# Minibinder mutations against a RelE family toxin

The target was a type II toxin-antitoxin system RelE family toxin from Candidatus Nanohaloarchaeota archaeon SVXNc.

Target sequence: MEIVVEPGAKQDLKEIEGPVRQTIGKAIENLAEDPLPENSYVIYLPDNTEIQVLKLQEEDRNSKLNHRVTYDIVENDHVRVYGVFSRQSGYQNIKQNTAKRVE

Starting binder sequence: QDEAERARRGFRSFLRELRERGPRASLPELALAARIVLAFRRGDIEAFRTLFQEYQDEFIEPEDEQQ

All structures and binding changes described here were predicted by computation, and none was confirmed by measurement.

## Step 1: Phe48 to Pro

Phe48, in the binder's third helix, rested against the target's Tyr44. Introducing Pro at this position sharply lowered the predicted affinity.

The variant could not be placed on the target with confidence. Proline lacks a backbone amide hydrogen and tends to distort helices, so it may have disturbed the third helix as well as removing an aromatic contact. The starting design remained the parent sequence.

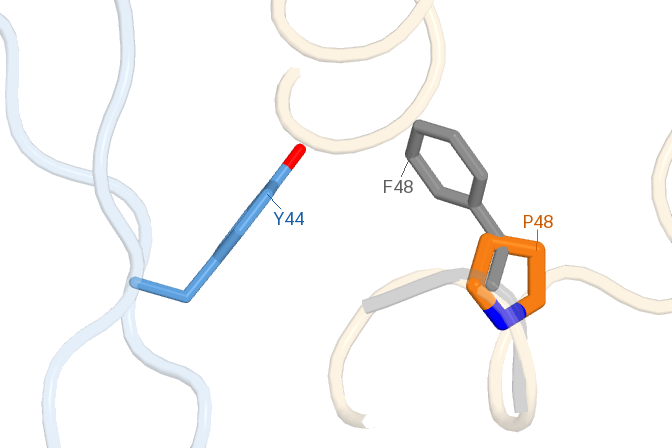
Phe48 to Pro near target Tyr44, with the variant laid onto the earlier pose, the old side chain in gray, the new one in orange and target residues in blue. Throughout, dashed lines are the polar contacts of just the one model drawn; the description keeps to bonds found in a majority of the models.

## Step 2: Gln53 to Lys and Gln66 to Arg

Both mutations lay in the binder's third helix. Gln53 leaned on the target's Tyr44 and hydrogen-bonded to its Asn48 and Leu45 backbone, while Gln66 had no lasting contact. Against the target, the double mutant was predicted to perform better than the parent sequence.

Lys53 made the same contacts as the glutamine, Arg66 stayed free, and the binder's Glu61 lost a backbone hydrogen bond to the target's Arg87. These contacts did not explain the gain, and neither mutation could be credited alone. Both were carried forward in the new parent sequence.

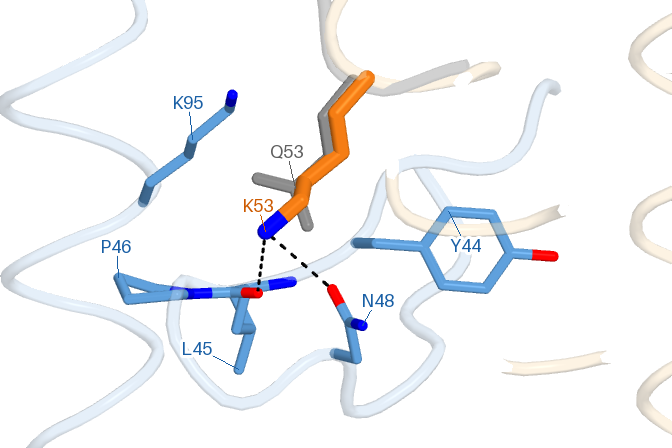
Gln53 to Lys, with target residues Tyr44, Leu45, Pro46, Asn48 and Lys95.

## Step 3: Gly10 to Ala

Gly10, in the binder's first helix, only grazed the target's Val42, Tyr44 and Glu50. Relative to the parent sequence, Ala made the design a better binder in the prediction.

The new methyl group sat against the target's Val42. Further along the helix, Arg16 gained contact with the target's Glu38 and Tyr41, and Glu17 also reached Tyr41. The binder's Phe48 and Arg49 left the target's Tyr44, and its Glu46 lost a hydrogen bond to the target's Asn48. Alanine probably filled a small hydrophobic gap and, favoring helices more than glycine does, may have steadied this segment. Ala10 joined the parent sequence.

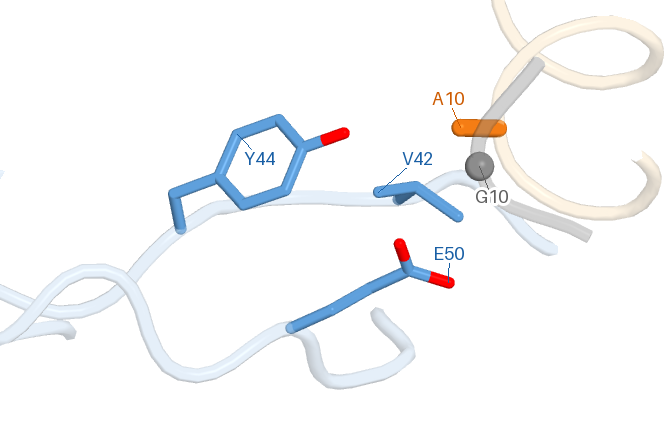
Gly10 to Ala, with target residues Val42, Tyr44 and Glu50.

## Step 4: Phe52 to Tyr

Phe52, in the binder's third helix, lay against Val42 and Tyr44 on a target strand. The Tyr variant's modelled grip on the target was tighter than before.

Tyr52 kept the same partners, with no hydrogen bond to the target seen for its hydroxyl. At the binder's tail, Glu65 gained contact with the target's Gly90, and Gln67 with its Arg87. The ring still suited this partly aromatic patch, and a subtle change in seating may have helped, though the local contacts gave no clear reason. Tyr52 was kept in the parent sequence.

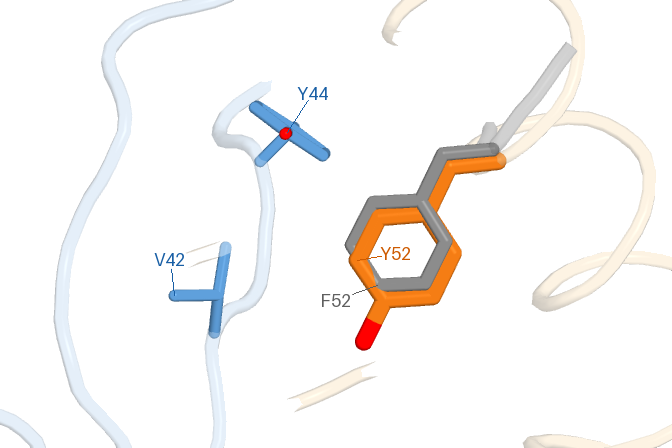
Phe52 to Tyr, with target residues Val42 and Tyr44.

## Step 5: Glu17 to Val and Glu61 to Ile

Glu17, in the binder's first helix, touched the target's Tyr41. Glu61, in the third, packed against the target's Tyr91 and formed a salt bridge with its Lys95. Together, the mutations pushed predicted binding steeply downward.

Val17 and Ile61 each still touched the same tyrosine, but the bridge to Lys95 was gone, as was a hydrogen bond from the binder's Glu65 to the target's Tyr91 backbone. Losing the charge pair was a plausible cause, as was placing two beta-branched residues in helices, but their effects could not be separated. Neither mutation was kept.

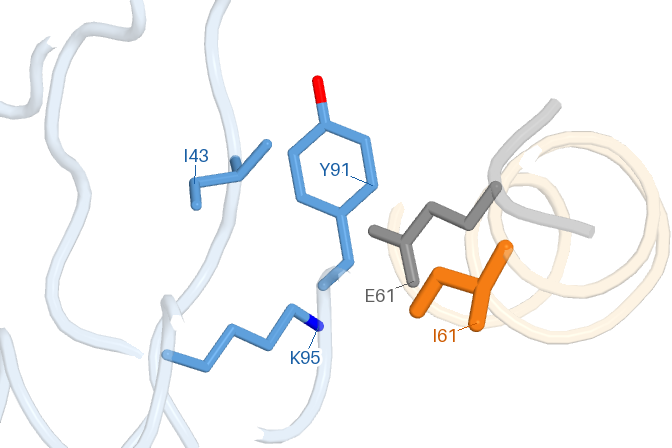
Glu61 to Ile, with target residues Ile43, Tyr91 and Lys95.

## Step 6: Arg16 to Lys and Glu61 to Val

Arg16, in the binder's first helix, hydrogen-bonded to the backbone of the target's Glu38 and Ser40 and lay against its Glu38 and Tyr41. The binder's Glu61 met the target's Tyr91 and Lys95. With this pair of mutations, computed binding went down.

Lys16 preserved the hydrogen bonds but no longer packed against Glu38. Val61 touched Tyr91 without the salt bridge, and the binder's Asp57 paired with Lys95 instead. The binder's Asp64 and Glu65 lost hydrogen bonds to Tyr91, and Asp64 lost its bridge to the target's Lys55. A loosened acidic tail may have contributed, although Lys16 was not tested separately. The parent sequence was unchanged.

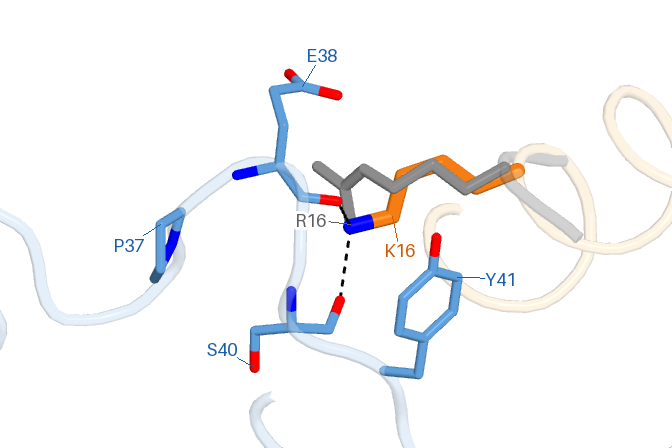
Arg16 to Lys, with target residues Pro37, Glu38, Ser40 and Tyr41.

## Step 7: Arg6 to Lys and Glu20 to Leu

Both positions were in the binder's first helix. Arg6 lay along the target's Glu50 and formed a salt bridge with its Asp72, while Glu20 touched and hydrogen-bonded to the target's Tyr41. Introducing both mutations greatly lowered the expected affinity.

Lys6 stayed by Glu50 but did not bridge to Asp72, perhaps because lysine is shorter and lacks arginine's broad charged head. Leu20, whose side chain cannot hydrogen-bond, had no stable partner, and the binder's Arg16 also came off Tyr41. Either mutation could have driven the loss, and both were dropped.

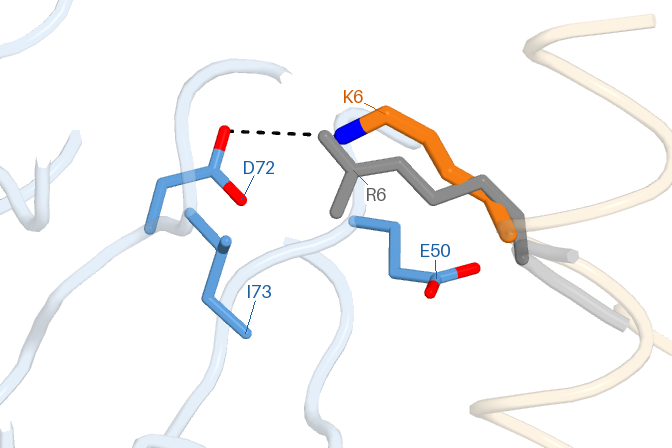
Arg6 to Lys, with target residues Glu50, Asp72 and Ile73.

## Step 8: Glu61 to Lys

This mutation reversed the charge of the binder's Glu61, which sat against the target's Tyr91 and paired with its Lys95. The Lys form was predicted to perform far worse than the parent sequence.

Lys61 found no steady contact, and the binder shifted on the target. Even the binder's distant Arg6 traded its salt bridge with the target's Asp72 for one with Glu50. Replacing attraction to Lys95 with repulsion was the likely trigger, consistent with the losses in the pairs containing Ile61 and Val61. Glu61 was retained.

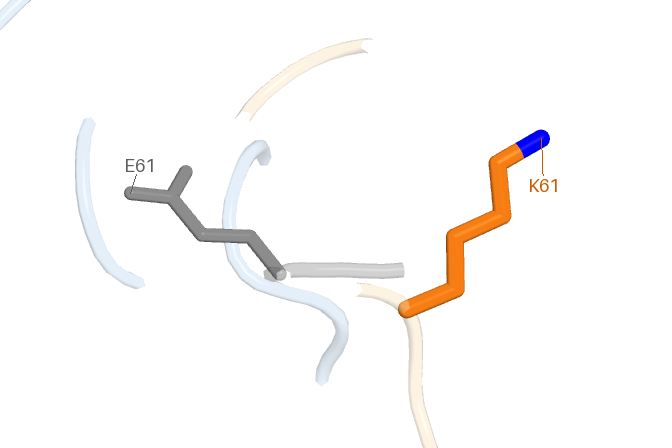
Glu61 to Lys, with the old binder laid onto the new pose and no target residue close enough to be drawn.

## Step 9: Arg6 to Tyr

The binder's Arg6 faced an acidic patch, contacting the target's Glu50 and pairing with its Asp72. Relative to the parent sequence, Tyr made the design a much poorer binder by prediction.

No reliable arrangement of the complex emerged. A neutral, rigid ring could not supply the salt bridge and probably fitted poorly where a flexible, charged chain had been. The mutation was discarded.

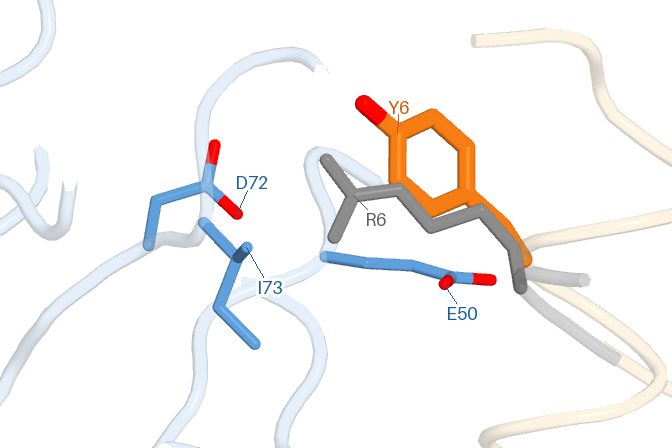
Arg6 to Tyr, with target residues Glu50, Asp72 and Ile73.

## Step 10: Arg6 to His

Here the binder's Arg6, partner of the target's Glu50 and Asp72, became a shorter, mostly uncharged histidine. The variant's predicted grip was far looser than before.

His6 touched and hydrogen-bonded to Glu50 but made no bridge to Asp72. The binder's Arg9 also lost the target's Ile73, and its Tyr52 lost the target's Val42. Taken with the Lys and Tyr variants, this suggested that the site needed both the reach and the charge of arginine. Arg6 stayed in the parent sequence.

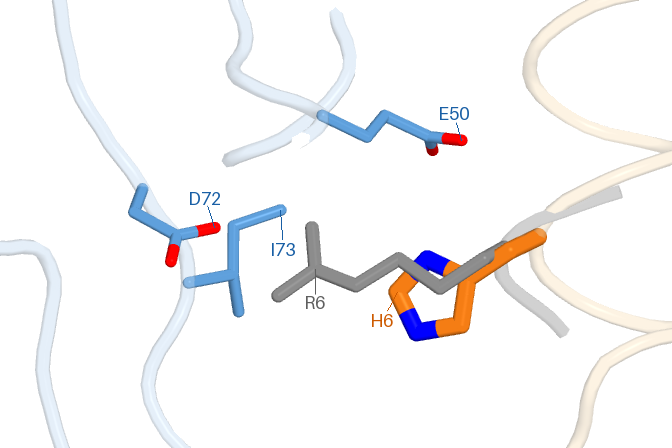
Arg6 to His, with target residues Glu50, Asp72 and Ile73.

## Step 11: Glu20 to Val and Glu61 to Ser

The binder's Glu20 hydrogen-bonded to the target's Tyr41, and its Glu61 engaged the target's Tyr91 and Lys95. Replacing both drove modelled binding sharply downward.

Val20 lost touch with the target. Ser61 still met Tyr91, but Lys95 paired with the binder's Asp57, and the binder's Asp64 lost its bonds to the target's Lys55 and Tyr91. As with Val61, the substitute salt bridge did not rescue the design. Each lost glutamate may have contributed, and neither mutation was carried forward.

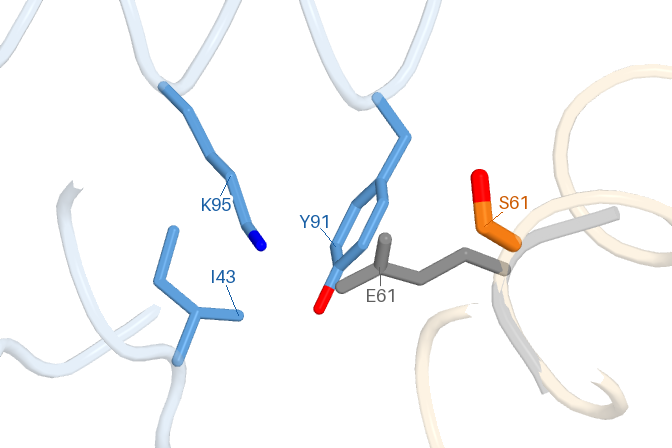
Glu61 to Ser, with target residues Ile43, Tyr91 and Lys95.

## Step 12: Lys53 to Glu and Asp64 to Glu

Both residues belonged to the binder's third helix. Lys53 rested on the target's Tyr44 and hydrogen-bonded to its Asn48. Asp64 formed salt bridges with the target's Lys55, Arg68 and Arg87 and hydrogen-bonded to its Tyr91. For this double mutant, expected binding went down by a large margin.

The prediction did not settle on a trustworthy pose. Glu53 reversed a charge and removed a hydrogen-bond donor, while the longer Glu64 may have misplaced its carboxylate within the basic cluster. Which mattered more was unknown. The parent sequence kept Lys53 and Asp64.

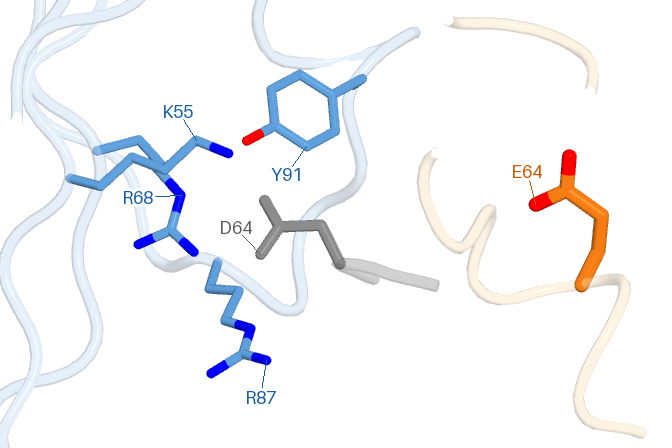
Asp64 to Glu, with the variant laid onto the earlier pose beside target residues Lys55, Arg68, Arg87 and Tyr91.

## Step 13: Ser13 to Leu

Ser13, in the binder's first helix, nestled against the target's Tyr41 and Val42 and hydrogen-bonded to the Val42 backbone. Introducing Leu lowered the computed affinity greatly.

Leu13 touched the target's Leu36 instead, and the hydrogen bond vanished. The binder's Ala10 came off the target's Val42, and its Arg16 rearranged its hydrogen bonds. Leucine was probably too bulky to let the helix sit close to the strand, and it had no hydroxyl to offer the backbone. Ser13 was retained.

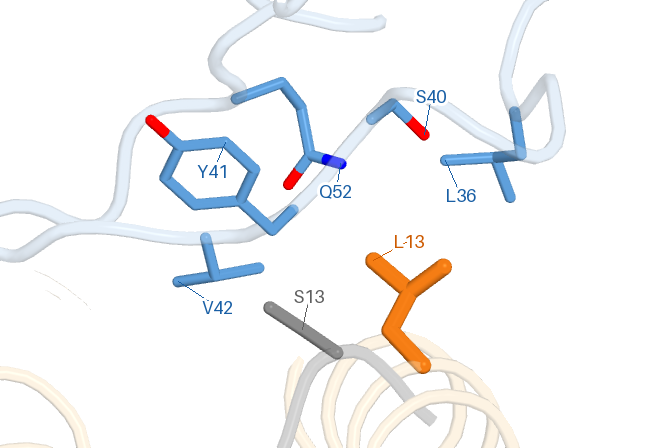
Ser13 to Leu, with target residues Leu36, Ser40, Tyr41, Val42 and Gln52.

## Step 14: Glu20 to Ala

The binder's Glu20 lay against the target's Tyr41 and hydrogen-bonded to it. The Ala form performed worse than the parent sequence in the prediction.

Ala20 made no lasting contact, and the target's Lys55 switched from the binder's Asp64 to its Glu17. Since Ala, Val and Leu all failed to engage Tyr41, the position appeared to favor a long polar side chain. The mutation was not adopted.

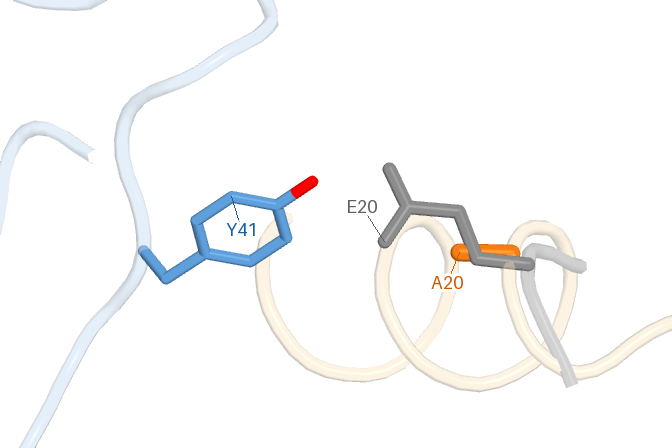
Glu20 to Ala, with target residue Tyr41.

## Step 15: Glu17 to Tyr

Glu17, in the binder's first helix, packed against the target's Tyr41. Relative to the parent sequence, Tyr made the design a poorer predicted binder.

The two rings did not stack, and Tyr17 had no consistent partner. The binder's Ser13 lost Tyr41, its Arg16 lost a hydrogen bond to the target's Glu38, and its Glu20 came close to that like-charged residue. The larger side chain may have unsettled the helix's seating. Glu17 was kept.

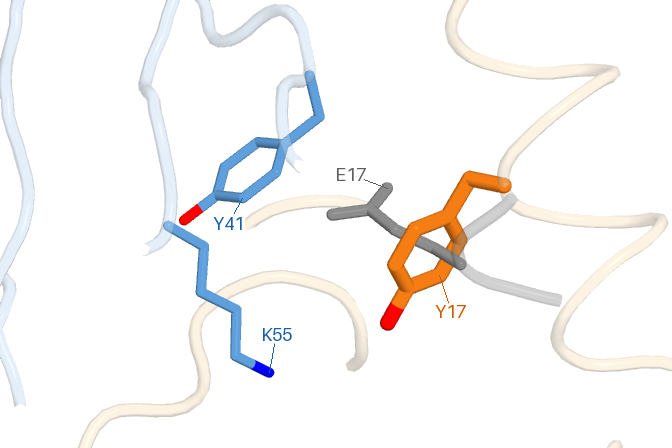
Glu17 to Tyr, with target residues Tyr41 and Lys55.

## Step 16: Tyr52 to Trp

Tyr52, in the binder's third helix, covered the target's Val42 and Tyr44. The Trp variant's modelled grip was much looser than before.

Its position on the target was too uncertain to assign contacts. Because both Phe and Tyr fitted here, the larger indole ring probably exceeded the available space. The parent sequence kept Tyr52.

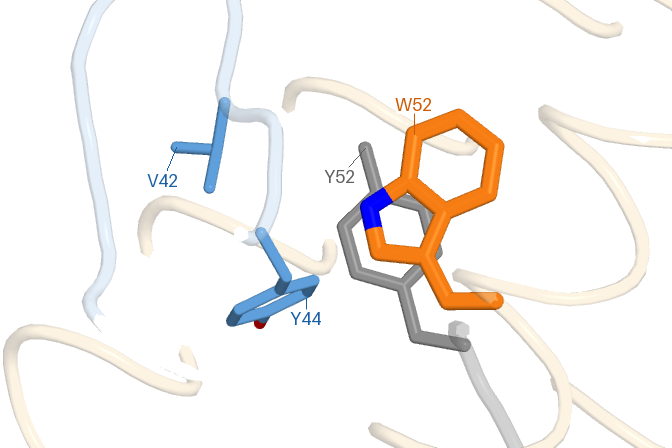
Tyr52 to Trp, with target residues Val42 and Tyr44.

## Final design

The best design came from step 4 and carried Gly10 to Ala, Phe52 to Tyr, Gln53 to Lys and Gln66 to Arg. It was predicted to bind far better than the starting design, with a confidently modelled interface.

Final binder sequence: QDEAERARRAFRSFLRELRERGPRASLPELALAARIVLAFRRGDIEAFRTLYKEYQDEFIEPEDERQ

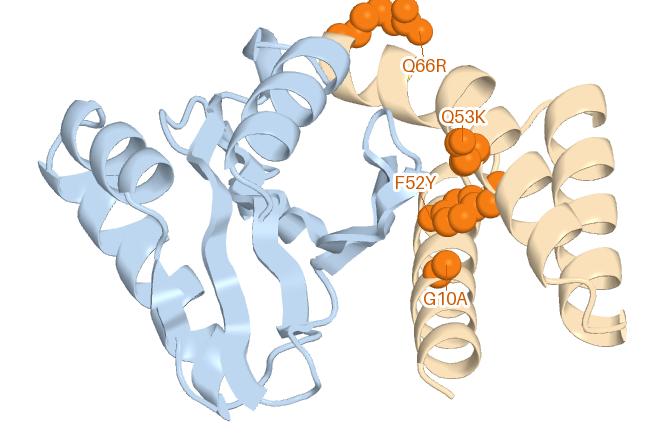
The whole final complex, with the target in pale blue, the binder in pale orange and side chains that differ from the start as orange spheres.

## What the target wanted from a binder

The predictions favored a close fit along the target strand from Tyr41 to Tyr44. On the binder, this meant small residues at positions 10 and 13, Ala for packing and Ser for a backbone hydrogen bond, and a single aromatic ring at 52, preferably Tyr. Binder residues Arg16, Glu17 and Glu20 gathered around the target's Tyr41, while Lys53 met its Tyr44 and Asn48, although the individual value of Arg16 and Lys53 was not established.

Complementary charges were favored on either side. The binder's Arg6 reached the target's Asp72, its Glu61 paired with the target's Lys95, and its Asp64 sat among the target's Lys55, Arg68 and Arg87, though Asp64 was never mutated alone.

The predictions argued against proline at binder position 48, added bulk at 13, 17 or 52, nonpolar residues at 20, and replacing Arg6 or Glu61. Beyond the methyl group of Ala10, no variant that traded a polar interface residue for a hydrophobic one was predicted to bind better.